Biochemist: What are the two sequences?

Structural biologist: The target is a PTS EIIA type-1 domain-containing protein from Buchananella hordeovulneris, possibly just one domain of it: MSLRLSSPLSGTIVALPEVPDAAFADELLGPTLAIAPSPGEHAVRAPCAGRVFKLHPHAFVLATADRLVLVHLGIDTLHLRGEGFTLHVAADDAVSAGQLLVTWDTAVARTRGLSPLTPVVALDGSKLRRKAKPGQVVQTGDLLAIWP

The starting design is an 81-residue minibinder: MKEFEKKIELKLEETPDGTIIISVLVPKKLASIFFLILLDFAKEVEKADENLRLEKMSAEEEENGFVRIKLIFKYEGEKKQ

Co-folded model of the target and the binder:
């Protein structure tokens, strides 16, 4: 059964070598797409339906069937200790695709010199059919990939 | 043919400037699980000691299909008397 992954925010798809973290750039955690968010504040939405398996201000993991999807908001943004992030859900909540999960003011990361690049990771996935390509502009909800 | 047995490693180091490095060496197929565990662990460390701050979390592939994940902590306003 395939899983469709939508963009959690608006921005531009970037090539993975542009991500300043080898865990994501080298796909060490699984197949990855990365989004450079447009400027400003974002209503970050669930890329798929699922249960909130892990929840931090800057990152969440959704569980659906036996699959885990990580969205990591920015790079090294755990250093912000939640500043710029507002959570709208709790761990173990069931969420629908497109449901608001996090409000994120990307200016806070930028002011601290942190990258706002946002990996979307199919954790432990073996393959991902990428539908959005580097250079492509996406809106929240646009199809990024299919996880077969 | 003989195969090497490489095991999961955990190391804790403190540098002369007081930086604390916790690193885990794991098979690549376990990297995502340990990344998630260590993310939660770092949060708990910061809760336990308000002066100890996670400076960086990184992962790099090593030879033979292993990934090293590092947590680097620094004391903020630290000077102990």
């Amino acid at each position: 059964m395939s899983l469709r992954l939508s963009s959690p925010l608006s921005g531009t798809i970037v090539a993975l070598p542009e991500v300043p973290d080898a865990a994501f750039a080298d796909e060490l955690l699984g197949p990855t797409l990365a989004i450079a968010p447009s400027p400003g504040e974002h209503a970050v939405r669930a890329p798929c339906a699922g249960r909130v398996f892990k929840l931090h201000p800057h990152a969440f993991v959704l569980a659906t069937a036996d699959r885990l999807v990580l969205v990591h908001l920015g790079i090294d943004t755990l250093h912000l200790r939640g500043e710029g992030f507002t959570l709208h859900v709790a761990a173990d909540d069931a969420v629908s695709a497109g449901q608001l999960l996090v409000t994120w003011d990307t200016a806070v990361a930028r002011t601290r010199g942190l990258s706002p690049l946002t990996p979307v990771v199919a954790l432990d996935g073996s393959k991902l059919r990428r539908k959005a390509k580097p250079g492509q502009v996406v809106q929240t909800g646009d199809l990024l990939a299919i996880w077969p | 043919m003989k195969e090497f047995e490489k095991k999961i490693e955990l190391k804790l180091e403190e540098t002369p400037d007081g930086t604390i490095i916790i690193s885990v060496l794991v098979p690549k197929k376990l990297a995502s699980i340990f990344f998630l565990i260590l993310l939660d662990f770092a949060k708990e460390v910061e809760k336990a000691d308000e002066n100890l701050r996670l400076e960086k979390m990184s992962a790099e592939e090593e030879e033979n299909g292993f990934v090293r994940i590092k947590l680097i902590f620094k004391y903020e306003g630290e000077k102990k008397q």

Biochemist: And the site?

Structural biologist: The binder's first helix lies against target L29, K54, H56 and L123, while its third strand runs past target A23, L28, D76, L78, H79 and R81. Every structure and change in binding here is computed, not measured.

Biochemist: Is the first trial, L36R/E60A, at least as good as the start?

Structural biologist: No, it is predicted to fall far short, with no reliable placement on the target. Binder L36 rests against target V61 and L123, while binder E60 only grazes target L28. A charge in that greasy patch is the likelier problem, though the swaps aren't separated.

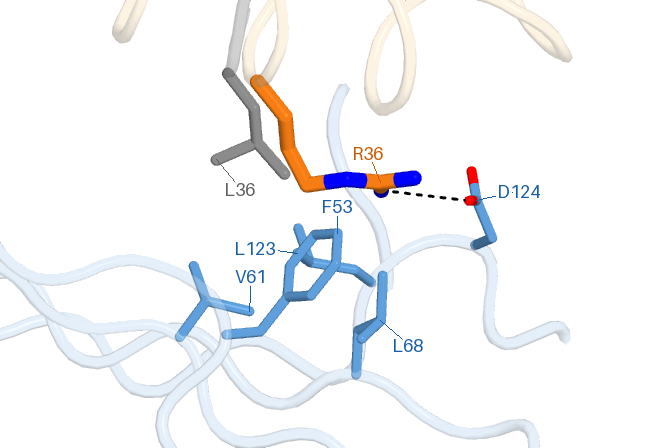
L36R near target V61 and L123, with the old side chain gray, the new one orange and target residues blue. Dashes in these pictures mark polar contacts in a single prediction; some don't hold up in repeat predictions, and the text doesn't count them.

Biochemist: Should L36I/E61D bind worse than the running best?

Structural biologist: Yes, it is predicted to be worse. Isoleucine keeps target L123 but trades V61 for F53 and K54, and aspartate still meets target L28. Binder D40 loses its hydrogen bond to target H56. Either swap could be responsible.

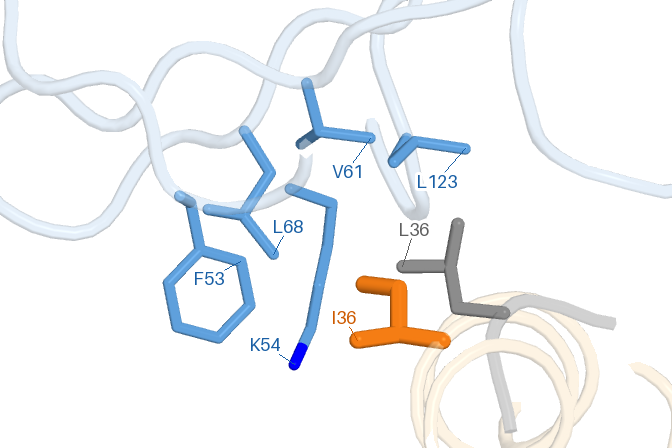
L36I with target F53, K54, V61 and L123.

Biochemist: Could S32N/A59I weaken the interaction?

Structural biologist: Unlikely; it is expected to stay similar. In the helix, asparagine keeps target L123 but loses L29. In the strand, isoleucine reaches beyond target A23 to L28 and L29, without net benefit.

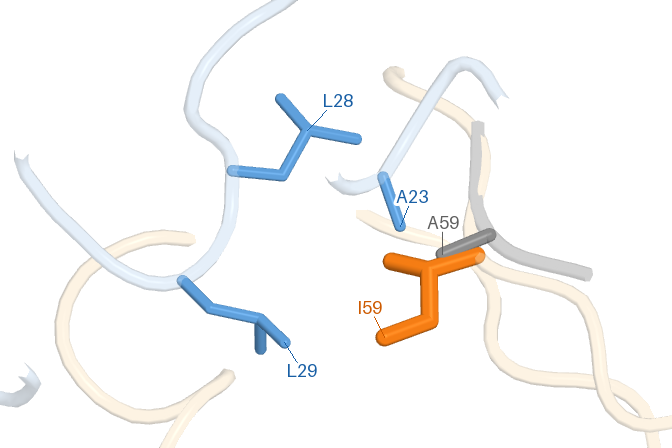
A59I with target A23, L28 and L29.

Biochemist: Does R53M clear the bar?

Structural biologist: It is predicted to match the running best, which stays. Methionine removes a positive charge beside target R81 but gives up contact with target H79, so the effects may cancel.

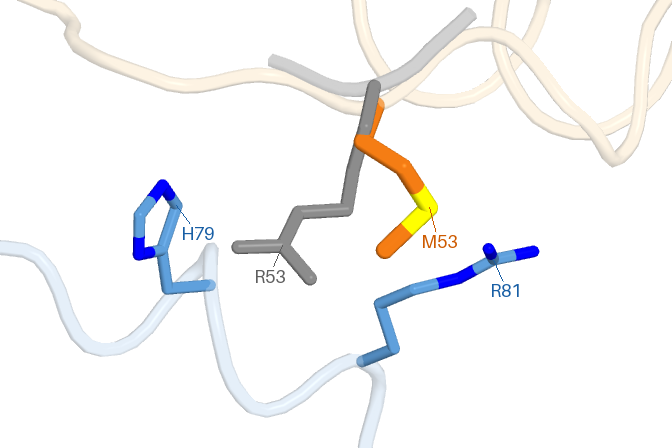
R53M with target H79 and R81.

Biochemist: Should K28R/K29F bind worse?

Structural biologist: No, about the same in the prediction. Arginine leans on target L28 and hydrogen-bonds to the backbone of target D26 and E27. Phenylalanine, like the lysine, hardly reaches target D124.

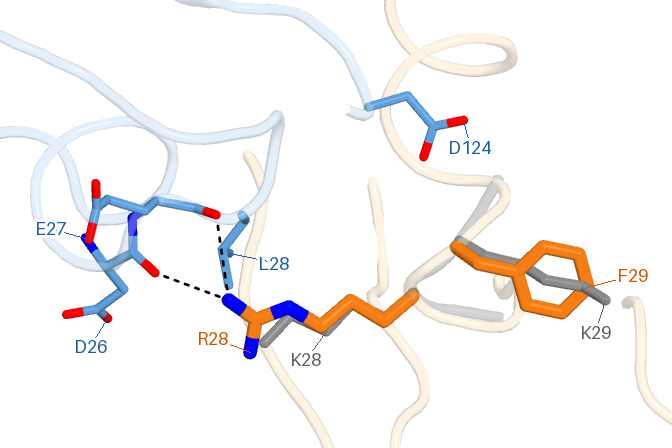
K28R/K29F with target D26, E27, L28 and D124.

Biochemist: Could F35K/E55D weaken it?

Structural biologist: Yes, the prediction is far worse, with no dependable binding position. Binder F35 covers target L29, whereas binder E55 only brushes target H79. Replacing a hydrophobic ring with a charge plausibly hurts, but neither swap is isolated.

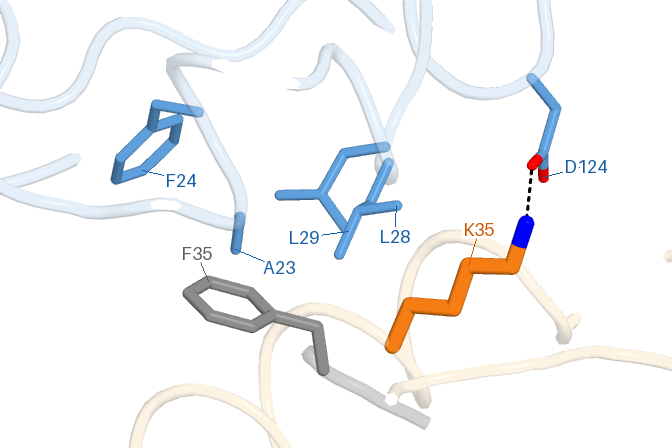
F35K near target F24, L28 and L29.

Biochemist: Does L54I measure up?

Structural biologist: Yes, it is predicted to do far better and becomes the running best. This strand residue still touches target L78 and gains a backbone hydrogen bond to target H79, while binder E46 settles against target R81. I infer a better-seated backbone.

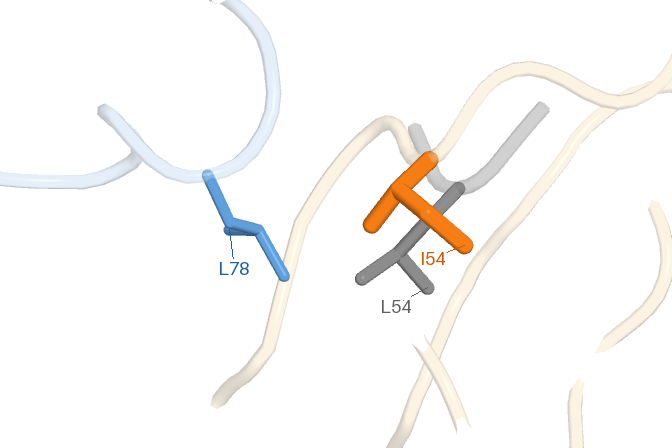
L54I with target L78.

Biochemist: Should adding L39Y make binding worse?

Structural biologist: Yes, far worse by prediction. Leucine in the helix meets target H56. Tyrosine adds target H58, A59 and L78, hydrogen-bonding to H58 and H72, but binder S32 loses its bond to target D124. The ring may displace the helix despite its extra contacts.

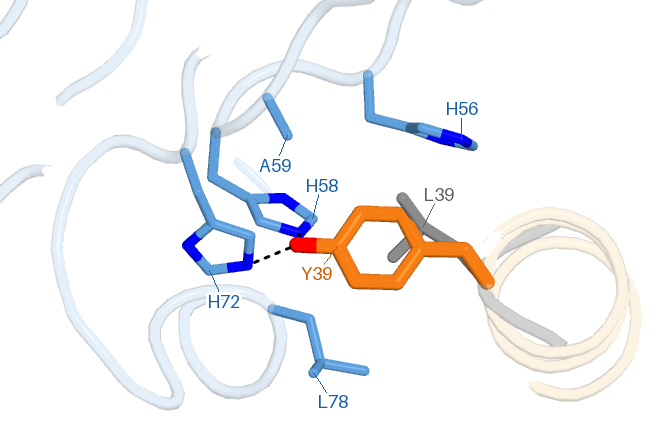
L39Y with target H56, H58, H72 and L78.

Biochemist: Could F35Y/I54G weaken it?

Structural biologist: Unlikely; the pair is predicted to strengthen it and is carried forward. Tyrosine still covers target L29. Glycine largely lets go of target L78 and H79, but binder E50 and L52 gain backbone hydrogen bonds to target R81, and binder E55 bonds to target H79. Backbone fit may matter more than bulk here, though neither swap earns the credit alone.

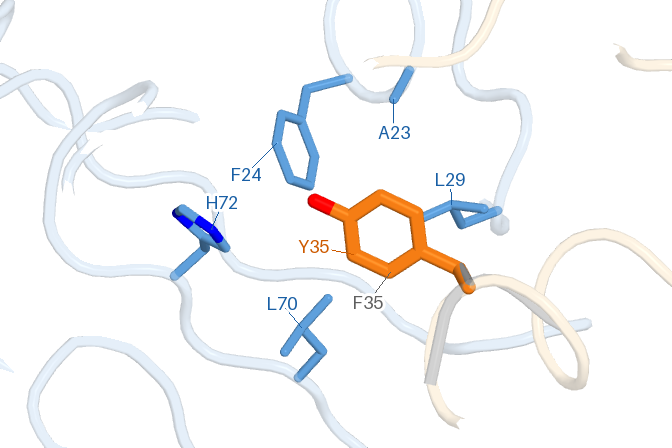
F35Y with target F24, L29 and L70.

Biochemist: Does K28A/D40N hold up against that design?

Structural biologist: No, it is predicted to fall short. Alanine loses target L28. Asparagine gives up the aspartate's salt bridge to target K54 and hydrogen bond to target H56. The missing charge is a plausible cause, but both swaps remove contacts.

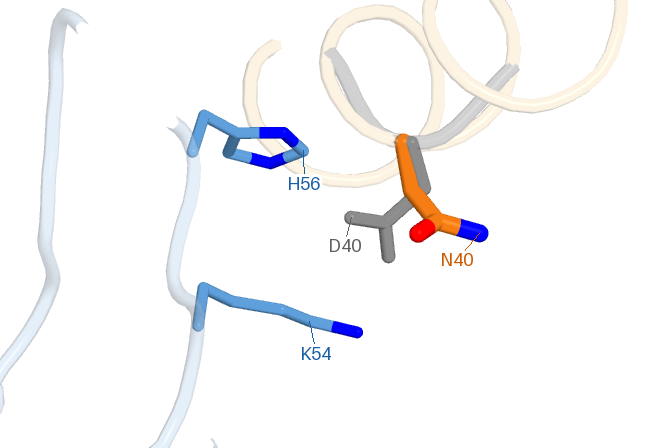
D40N with target K54 and H56.

Biochemist: Should L12V bind worse?

Structural biologist: No, predicted binding is about the same. Neither residue, in the binder's first strand, keeps any lasting hold on the target. Binder L36 slips off target L123 at no evident cost.

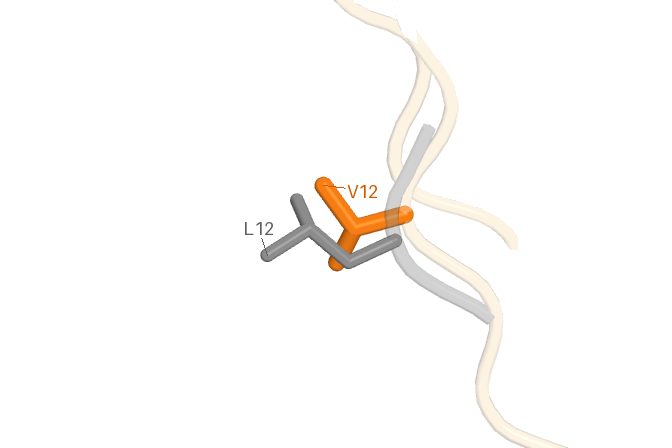
L12V, with no target residue near enough to draw.

Biochemist: Could L39V weaken it?

Structural biologist: Yes, it is expected to. Valine still touches target H56, but binder A59 loses its backbone hydrogen bond with target A23. The shorter, branched side chain may fit less well and suits a helix poorly.

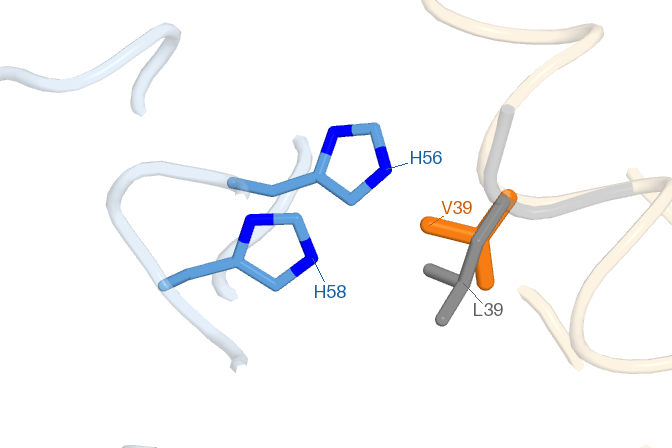
L39V with target H56 and H58.

Biochemist: Does L39M/S58N clear the bar?

Structural biologist: It ties in the prediction. Methionine, flexible and near leucine in size, preserves the contact with target H56. Binder position 58 only skims target D21 either way.

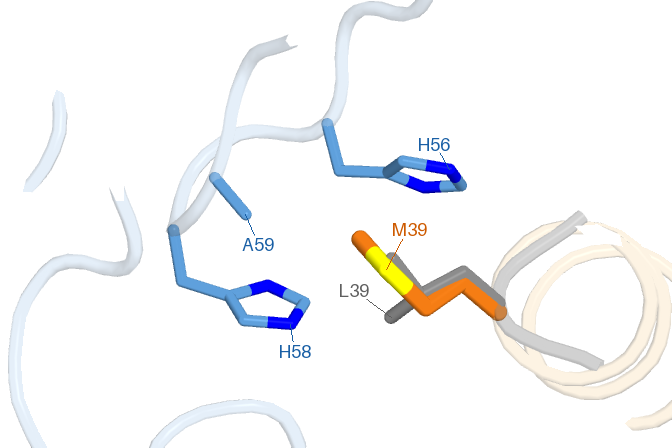
L39M with target H56, H58 and A59.

Biochemist: Should K43V/E55L bind worse?

Structural biologist: Yes, the prediction is worse. Valine in the helix keeps target H56, but leucine cannot make the glutamate's hydrogen bond to target H79. Binder R53 also loses H79, and binder E46 replaces E50 in a backbone bond to target R81.

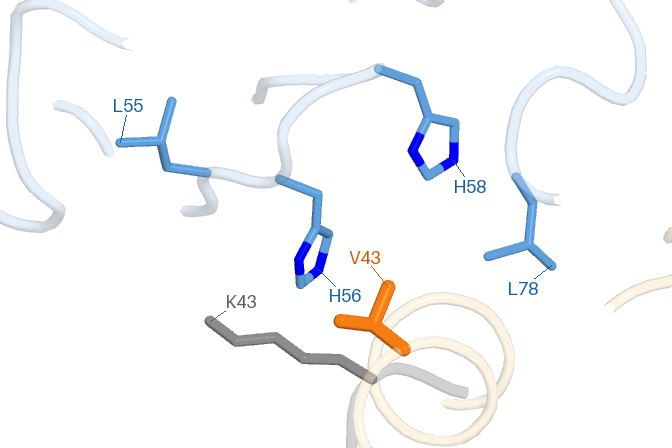
K43V with target L55, H56, H58 and L78.

Biochemist: Could E60S/E61K weaken it?

Structural biologist: Unlikely; it is modelled as similar. Binder position 60 stays marginal, and lysine loosens contact with target L28, which binder V67 picks up. The backbone bond to target A23 goes here too, so losing it needn't be costly.

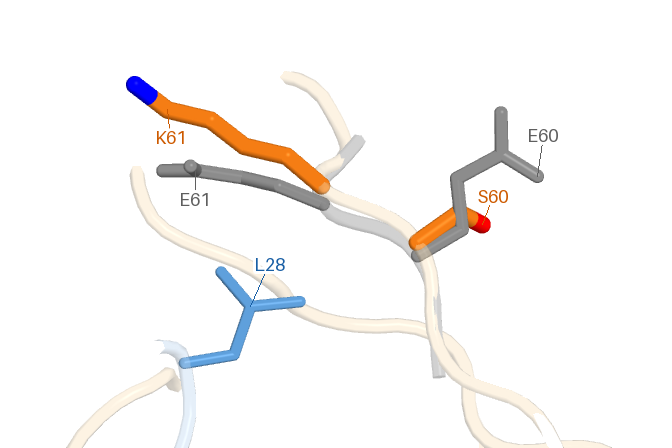
E60S/E61K with target L28.

Biochemist: Does M57Q keep pace?

Structural biologist: Yes, it is predicted to match. Both side chains only graze target D21, D76 and L78, so there seems little to lose.

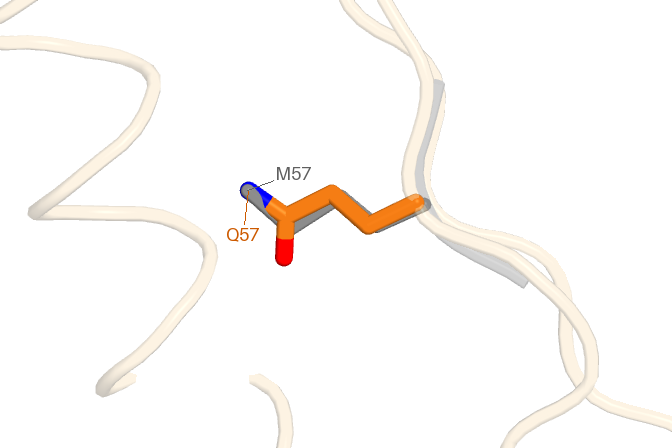
M57Q, with no target residue near enough to draw.

Biochemist: Should K43V alone bind worse?

Structural biologist: No, predicted binding is about the same. Valine keeps target H56, and binder A42 and E46 pick up target L78. That points to E55L as the liability in the earlier pair.

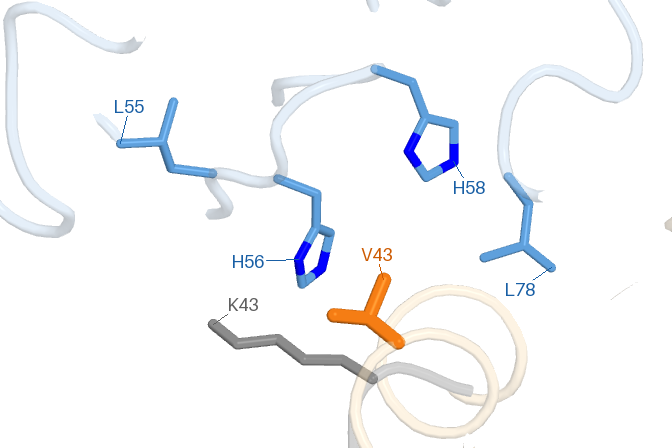
K43V alone with target L55, H56, H58 and L78.

Biochemist: Could S58N alone weaken it?

Structural biologist: Unlikely; it is expected to stay similar, still scarcely reaching target D21. That suggests L39M was also neutral in their shared trial.

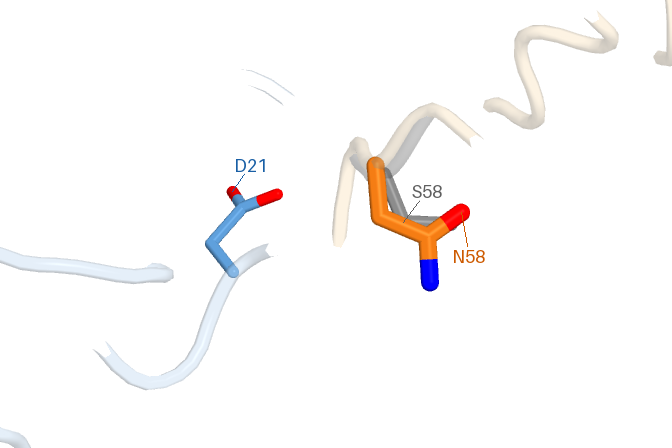
S58N with target D21.

Biochemist: Does L36Y/L39H clear the bar?

Structural biologist: No, it is predicted to fall far short. Tyrosine spreads from target L123 to F53, K54 and L68, and histidine keeps target H56 while hydrogen-bonding to H58. The backbone bond to target A23 disappears. The rings may crowd the helix face, though I can't apportion blame.

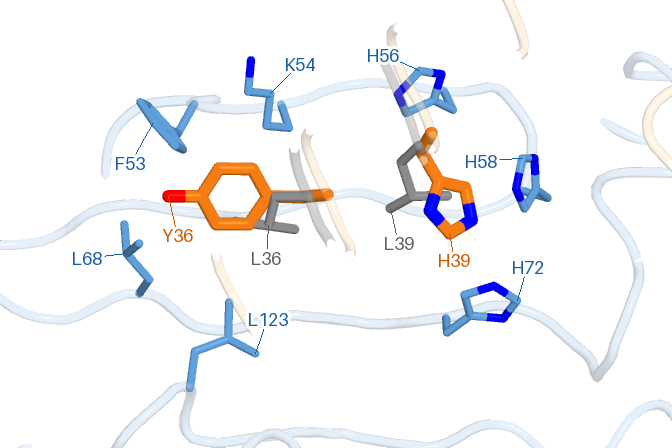
L36Y/L39H with target F53, K54, H56, H58 and L123.

Biochemist: Which design is best overall?

Structural biologist: The one carrying F35Y/L54G, reached through L54I. It is predicted to bind far better than the start, with a confidently modelled interface: MKEFEKKIELKLEETPDGTIIISVLVPKKLASIFYLILLDFAKEVEKADENLRGEKMSAEEEENGFVRIKLIFKYEGEKKQ

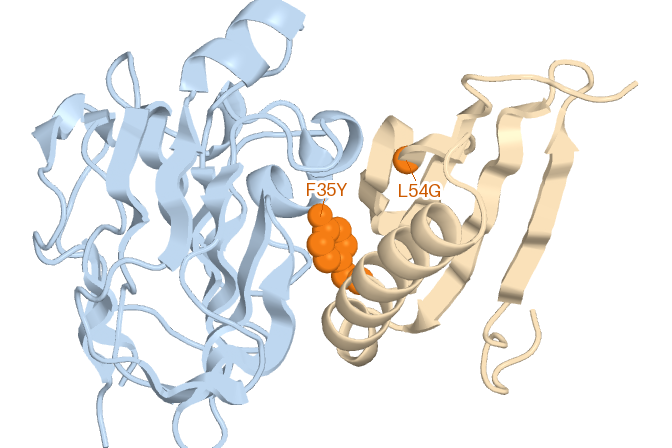
The final complex, with the target pale blue, the binder pale orange and side chains that differ from the start as orange spheres.

Biochemist: So what does this target want from a binder?

Structural biologist: On the binder's helix, the predictions favor an aromatic at 35 over target L29, leucine at 36 against target L123, and leucine or methionine at 39 against target H56. They also favor aspartate at 40 beside target K54 and H56, although the evidence for 35, 36 and 40 comes from paired swaps.

Along the strand and the loop before it, they favor backbone hydrogen bonds to target H79 and R81, with isoleucine at binder 54, or glycine alongside Y35, and glutamate at 55 for target H79. Binder E46 and K56 form salt bridges with target R81 and D76, though neither is varied. Binder positions 12, 43, 53, 57 and 58 tolerate the swaps tried.

The predictions argue against positive charges at binder 35 or 36, rings at 36 or 39, valine at 39 and leucine at 55. Extra contacts alone are no sign of better predicted binding.